# Fitting a Helical Minibinder to a Bacterial Core-Binding Domain

We begin with a 94-residue minibinder whose three helices lie against a largely helical surface of its target, a bacterial core-binding (CB) domain-containing protein.

The starting design: MSERERREEFKREVEEALEKLGREVKKYKKEALEKGNEELFDKFLELFDNLDMIQAGLEDYVFSKHYKEIKEDFEEMLRSTKEKLEDAVRRLRQ

The target: MLLSDAAKSYEADKKIEGFSAQTLNAYRIQAKLLIDYFGNININKITTLQLKNYLAESSNSLKLSSLSHRIRFLRSLFGWLHEEDIIELNPASKTKKPRVGNGFRNSLLKEKSNI

The binder's first helix, with the start of its second, covers the target's Phe104, Ser107 and Leu108. The second helix runs on past the target's His69 and Arg72, a loop turns beside the target's Asp36, and the third helix returns along the target's Ile29 and Gln22.

Every structure and binding outcome here is a computational prediction, not something measured by experiment. Each round mutates the best design so far, which we'll call the parent sequence.

## Around the three helices

Round 1 changes glycine 36 to alanine and methionine 53 to serine. Gly36, in a binder loop, grazes the target's Phe104, while Met53 rests on the target's Ala26 and His69. The variant's affinity is estimated to be lower than the parent's. No reliable pose emerges. Serine may be too short to replace methionine's packing, but we can't separate the two mutations.

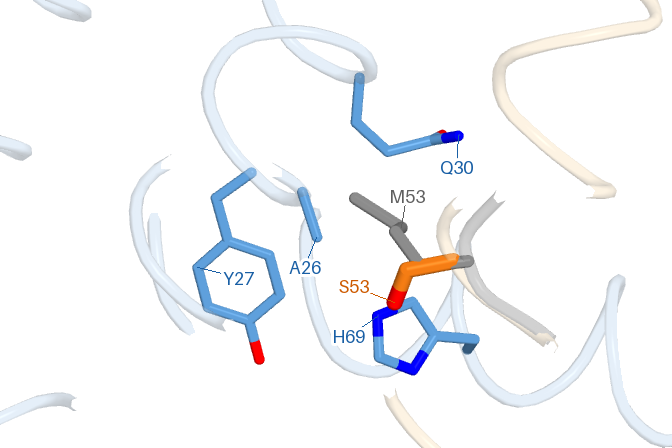
Methionine 53 to serine, overlaid on the parent's pose, with the old side chain gray, the new one orange, and target residues including Ala26 and His69 blue. These views use one predicted model apiece and draw its polar contacts as dashes; the text counts only contacts that most of the models share.

Round 2 takes lysine 29 to alanine, at a first-helix position with no lasting target contact. Interaction with the target is predicted to be disfavoured. The variant's placement is uncertain, and the contacts don't explain the loss.

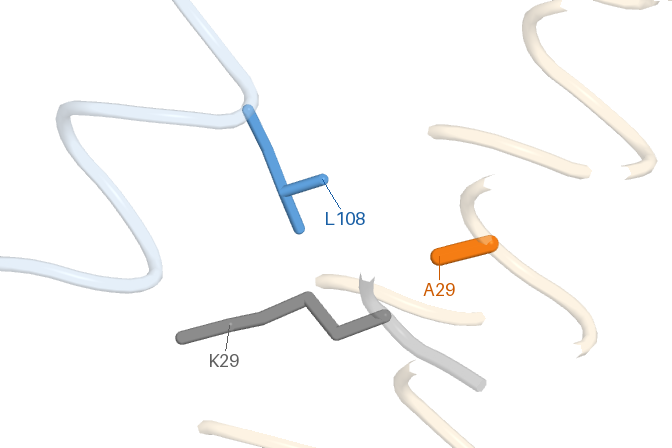
Lysine 29 to alanine, with the target's Leu108.

In round 3 we have methionine 77 to glutamine. This third-helix methionine lies against the target's Asn25 and Ala26 and has a backbone hydrogen bond with its Gln22. The computed outcome is a loss of binding. There's no dependable pose, but glutamine is similar in length, so its polarity may be the trouble.

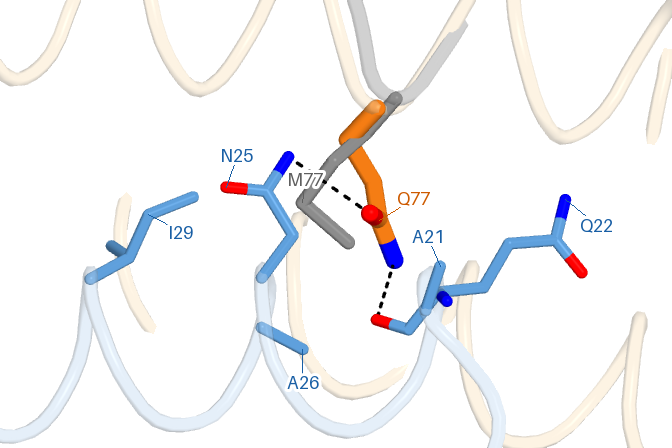
Methionine 77 to glutamine, among the target's Gln22, Asn25 and Ala26.

Round 4 changes glutamine 55 to glutamate, where the second helix brushes the target's Leu62, Lys63 and Ser66. Estimated affinity falls below the parent's. You might expect an acid to suit a nearby lysine, but the variant can't be placed with confidence, and the cause stays open.

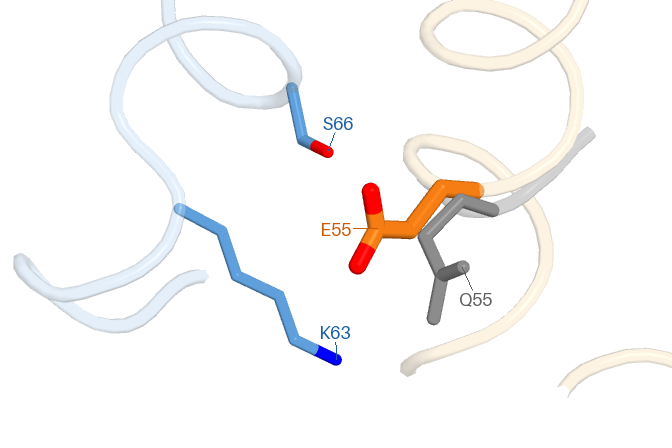
Glutamine 55 to glutamate, beside the target's Lys63 and Ser66.

## The surface around the target's Ile29

Round 5 is phenylalanine 74 to leucine, on the third helix, where the ring leans on the target's Ile29. Interaction is predicted to be strongly favoured, and this becomes the parent sequence. Leucine keeps the Ile29 contact. Elsewhere, the binder's Gln55 now meets the target's Lys63 and its Ala56 gains a backbone hydrogen bond with the target's Gln30, while its Asp60 leaves the target's Leu33. A smaller hydrophobic side chain perhaps lets the neighbouring helix settle more snugly.

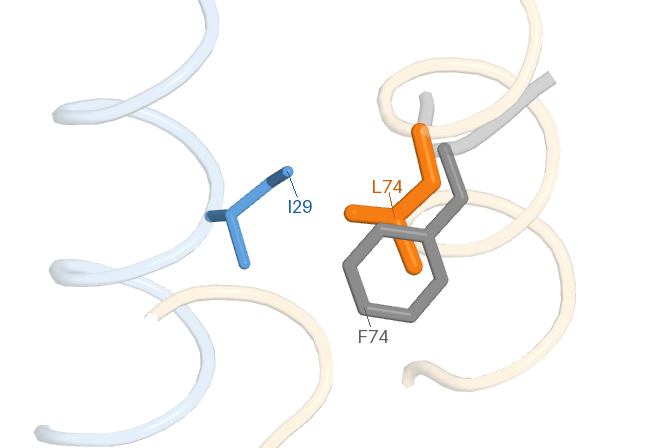
Phenylalanine 74 to leucine, with the target's Ile29.

Round 6 pairs glutamate 76 to aspartate with methionine 77 to arginine. Glu76 skims the target's Asn25, and Met77 covers the target's Gln22, Asn25 and Ala26. The modelled outcome is a large loss of binding, with no trustworthy pose. As in round 3, a polar replacement for methionine may pack poorly, though the aspartate could contribute.

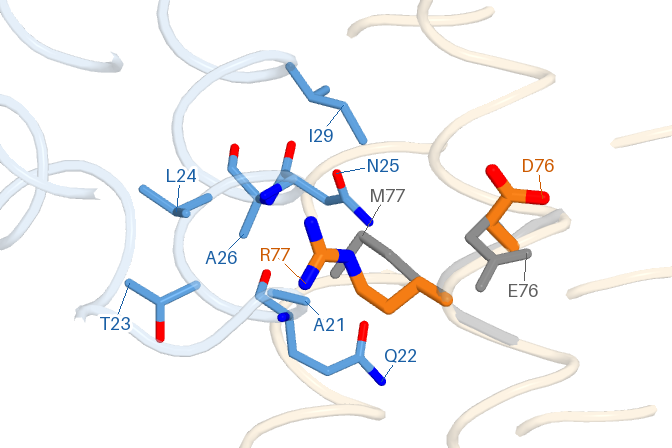
Glutamate 76 to aspartate and methionine 77 to arginine, overlaid on the parent's pose near the target's Gln22, Asn25 and Ala26.

Round 7 changes glycine 57 to tyrosine. This second-helix glycine lightly touches the target's Ile29, Gln30 and Leu33. Affinity is estimated to be far lower than the parent's. The pose is unresolved, but glycine probably allows a close approach that leaves no room for a ring.

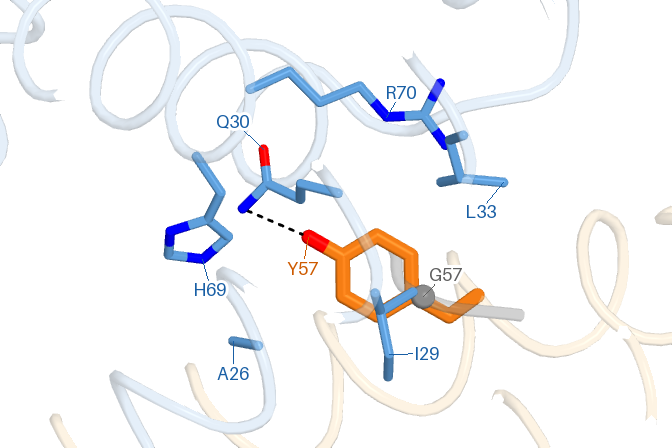
Glycine 57 to tyrosine, among the target's Ile29, Gln30, Leu33 and Arg70.

Round 8 takes leucine 74 to alanine, again at the contact with the target's Ile29. Interaction is expected to be strongly disfavoured, and no clear pose appears. Taken with round 5, this suggests a preferred size: alanine reaches too little, phenylalanine crowds, and leucine fills the space.

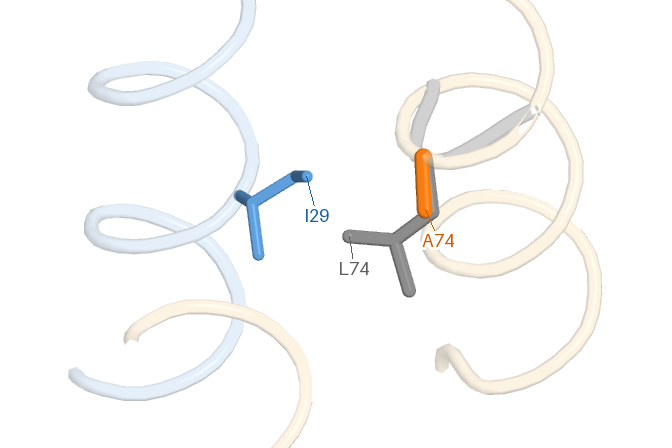
Leucine 74 to alanine, with the target's Ile29.

Round 9 is isoleucine 70 to aspartate. The binder's Ile70 nestles among the target's Ile29, Lys32 and Leu33. The predicted outcome is a heavy loss of binding. We have no reliable pose, but burying a charge against hydrophobic side chains is likely to be costly, even with a lysine nearby.

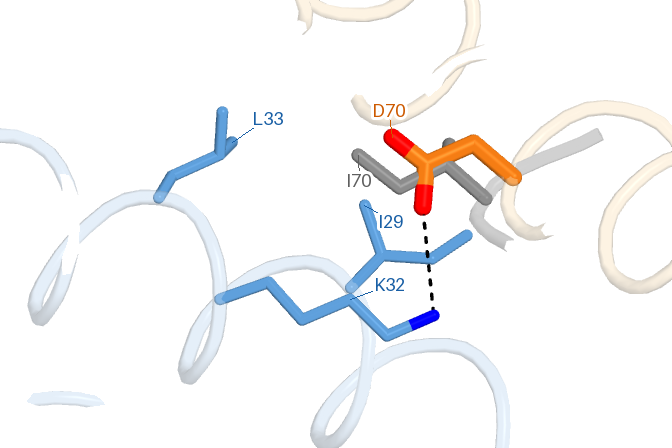
Isoleucine 70 to aspartate, facing the target's Ile29, Lys32 and Leu33.

## The target's Phe104 patch and the charged margins

Round 10 combines glycine 36 to leucine with phenylalanine 41 to aspartate. Gly36 just reaches the target's Phe104, while Phe41 lies across the target's Gly103, Phe104 and Ser107. Estimated affinity is far below the parent's. Neither new residue holds a steady contact, and the binder shifts. Its Leu33 leaves the patch, while its Leu18, Lys29 and Leu45 meet the target's Phe104, Leu108 and Arg105, respectively. Losing the aromatic ring is a plausible cause, though neither mutation is tested alone.

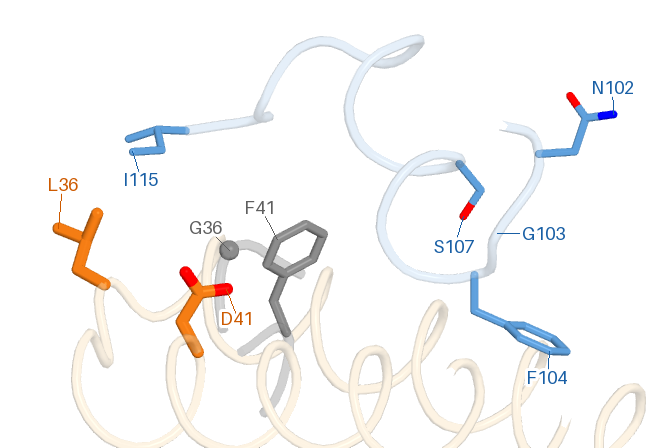
Glycine 36 to leucine and phenylalanine 41 to aspartate, with the target's Gly103, Phe104 and Ser107.

Round 11 changes aspartate 73 to leucine. On the third helix, Asp73 forms salt bridges with the target's Arg28 and Lys32 and touches its Ile29. Interaction is predicted to be essentially unaffected, so the parent stays. Leucine lies against the target's Asn25, Arg28 and Ile29, and the binder's Lys65 loses its backbone hydrogen bond with the target's Asp36. New packing seems roughly to repay the lost polar contacts.

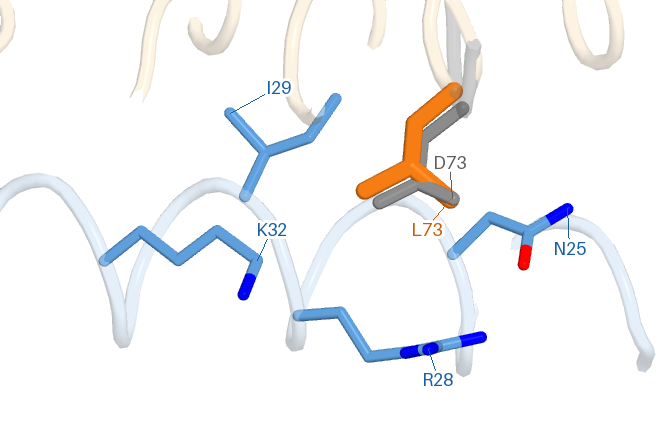
Aspartate 73 to leucine, with the target's Asn25, Arg28, Ile29 and Lys32.

Round 12 takes histidine 66 to lysine. From the binder's loop, His66 rests on the target's Lys32 and Ile35 and hydrogen-bonds to its Asp36. The computed outcome is a large loss of binding. Lysine keeps the packing but loses the hydrogen bond, which suggests that a positive charge can't substitute for a well-placed bonding group.

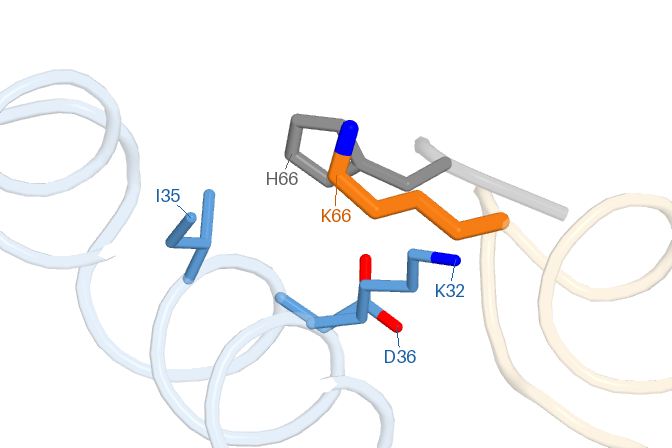
Histidine 66 to lysine, beside the target's Lys32, Ile35 and Asp36.

Round 13 is aspartate 49 to glycine. This second-helix aspartate makes a hydrogen bond with the target's His69 and a salt bridge with its Arg72. Affinity is estimated to drop far below the parent's, and the pose is uncertain. Glycine can supply neither side-chain interaction, and it may also loosen the helix.

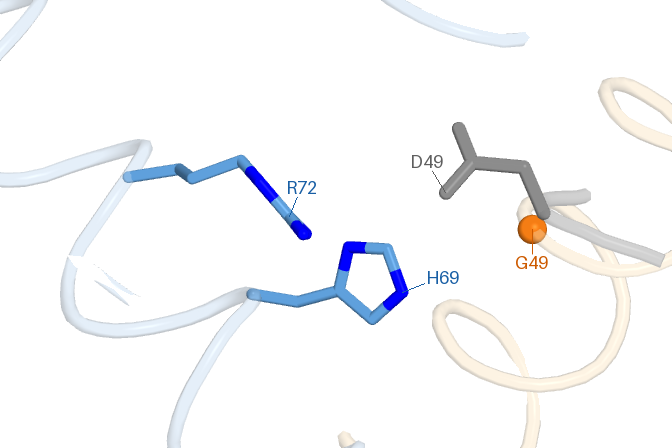
Aspartate 49 to glycine, with the target's His69 and Arg72.

Next door, round 14 changes phenylalanine 48 to histidine. Phe48 has no consistent contact with the target. Interaction is predicted to be strongly favoured, and this variant becomes the parent. Histidine makes no consistent contact either, although the binder's Glu59 gains a hydrogen bond to the target's Ser66. The effect may be indirect, since the contacts at position 48 don't account for it.

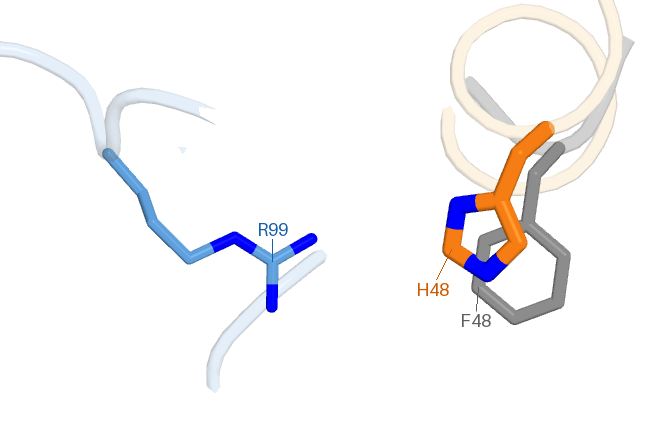
Phenylalanine 48 to histidine, with the target's Arg99.

Round 15 joins leucine 45 to valine with aspartate 73 to leucine. Leu45 brushes the target's Asn102 and Gly103, and Asp73 still pairs with the target's Arg28 and Lys32 and touches its Ile29. The modelled outcome is a gain in binding, and both mutations pass into the parent sequence. Val45 grazes the target's Asn102, Leu73 covers the target's Asn25, Arg28 and Ile29, and the binder's Asp52 now meets the target's His69. Leu73 alone made little difference earlier, so the gain could reflect valine, the pairing, or the presence of the binder's His48.

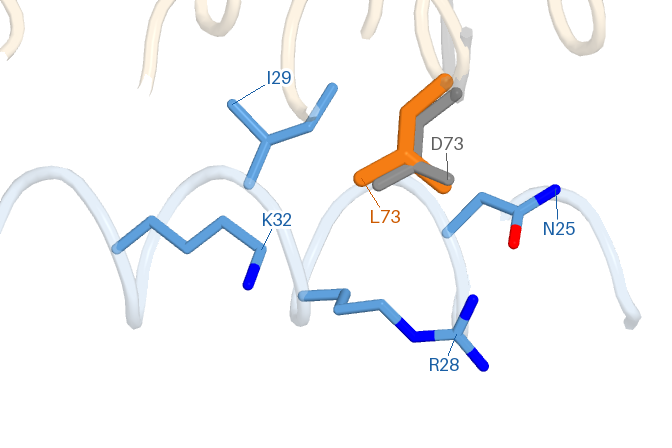
Aspartate 73 to leucine, among the target's Asn25, Arg28, Ile29 and Lys32.

## The target's Asp36 and Gln22

Round 16 takes histidine 66 to leucine, replacing the ring that touches the target's Lys32 and Ile35 and bonds to its Asp36. Estimated affinity is much lower than the parent's. Of those partners, leucine keeps only Lys32, and a backbone hydrogen bond with the target's Arg70 moves from the binder's Glu59 to its Ala56. Both histidine replacements give up the Asp36 bond, making that the likely common cause.

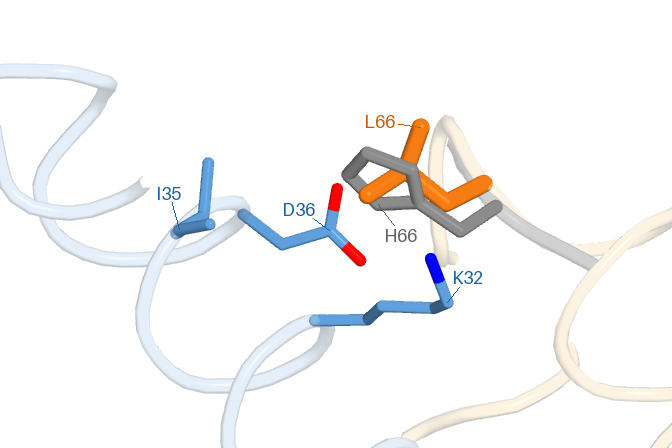
Histidine 66 to leucine, beside the target's Lys32, Ile35 and Asp36.

Round 17 is threonine 81 to histidine, where the third helix hydrogen-bonds to the target's Gln22. Interaction is expected to be about unchanged, and we keep the parent. Histidine only skims that glutamine, and the binder's Glu59 loses its hold on the target's Ser66. Threonine's hydrogen bond apparently contributes little, perhaps because water can replace it.

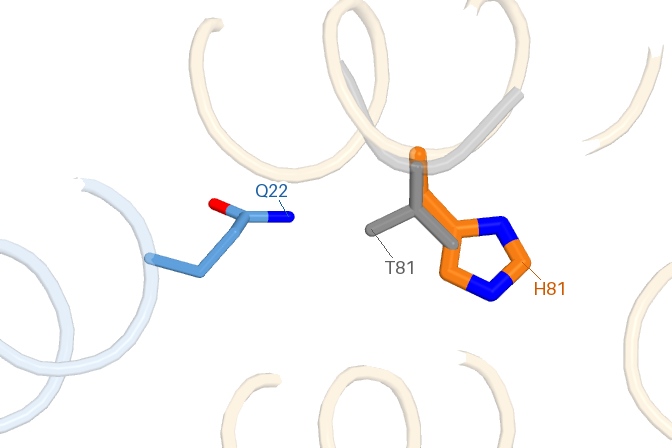
Threonine 81 to histidine, with the target's Gln22.

Round 18 changes serine 64 to lysine. This loop serine also hydrogen-bonds to the target's Asp36. The predicted outcome is a large loss of binding. Lysine finds no steady partner, the binder's Ala56 loses its bond with the target's Gln30, and the binder's Glu59 loses contacts with the target's Ser66 and Arg70. The short hydroxyl side chain may help seat this whole stretch.

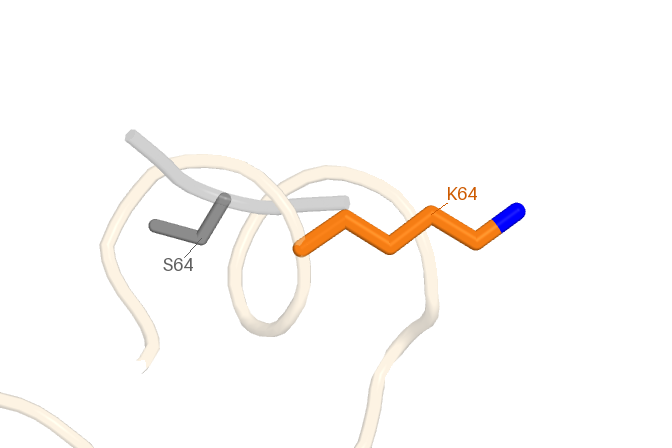
Serine 64 to lysine, with the parent overlaid on the variant's pose and no target residue near enough to draw.

Round 19 takes asparagine 50 to glutamine, where the second helix rests against the target's Gln22. Affinity is estimated to be close to the parent's, so the mutation isn't kept. The longer amide holds the contact and adds a hydrogen bond to that glutamine, possibly just trading away one with water.

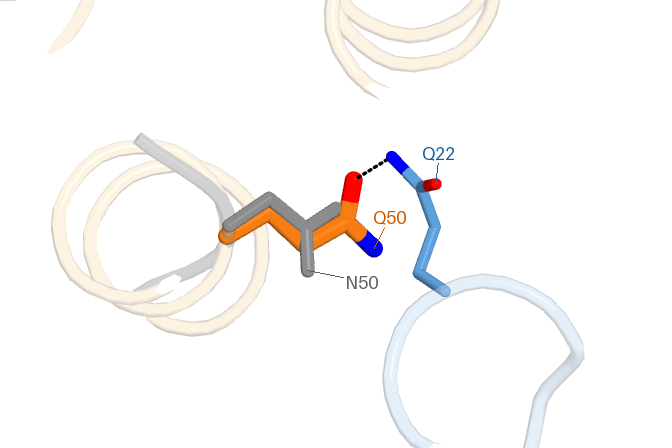
Asparagine 50 to glutamine, with the target's Gln22.

## The interface as a whole

The best design comes from round 15, and it is predicted to bind far better than the start. It carries leucine 45 to valine, phenylalanine 48 to histidine, aspartate 73 to leucine and phenylalanine 74 to leucine.

Its sequence: MSERERREEFKREVEEALEKLGREVKKYKKEALEKGNEELFDKFVELHDNLDMIQAGLEDYVFSKHYKEIKELLEEMLRSTKEKLEDAVRRLRQ

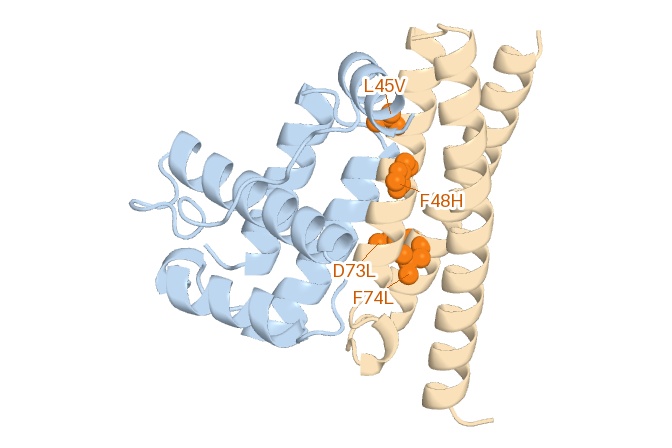
The final complex, with the target pale blue, the binder pale orange, and side chains that differ from the start as orange spheres.

So what does this target want? Around its Ala26 and Ile29, the predictions favour nonpolar side chains of a fitting size: the binder's Ile70, Leu74 and Met77, probably Met53 too, with tiny Gly57 leaving room. Binder position 73 accepts either aspartate's salt bridges or leucine's packing. Over the target's Phe104, the predictions appear to favour the hydrophobic cover of the binder's Leu33 and Phe41.

They also favour particular polar partners: the binder's Ser64 and His66 for the target's Asp36, and the binder's Asp49 for the target's His69 and Arg72. Hydrogen bonds from binder positions 50 and 81 to the target's Gln22 seem to matter less. Histidine is preferred to phenylalanine at binder position 48, and Lys29 and Gln55 to the replacements tried, for reasons the contacts don't reveal.

What the predictions disfavour on the binder is charge or polarity at the central packing positions, bulk at 57, too much or too little side chain at 74, and any replacement that gives up the side-chain bonds made from 49, 64 and 66.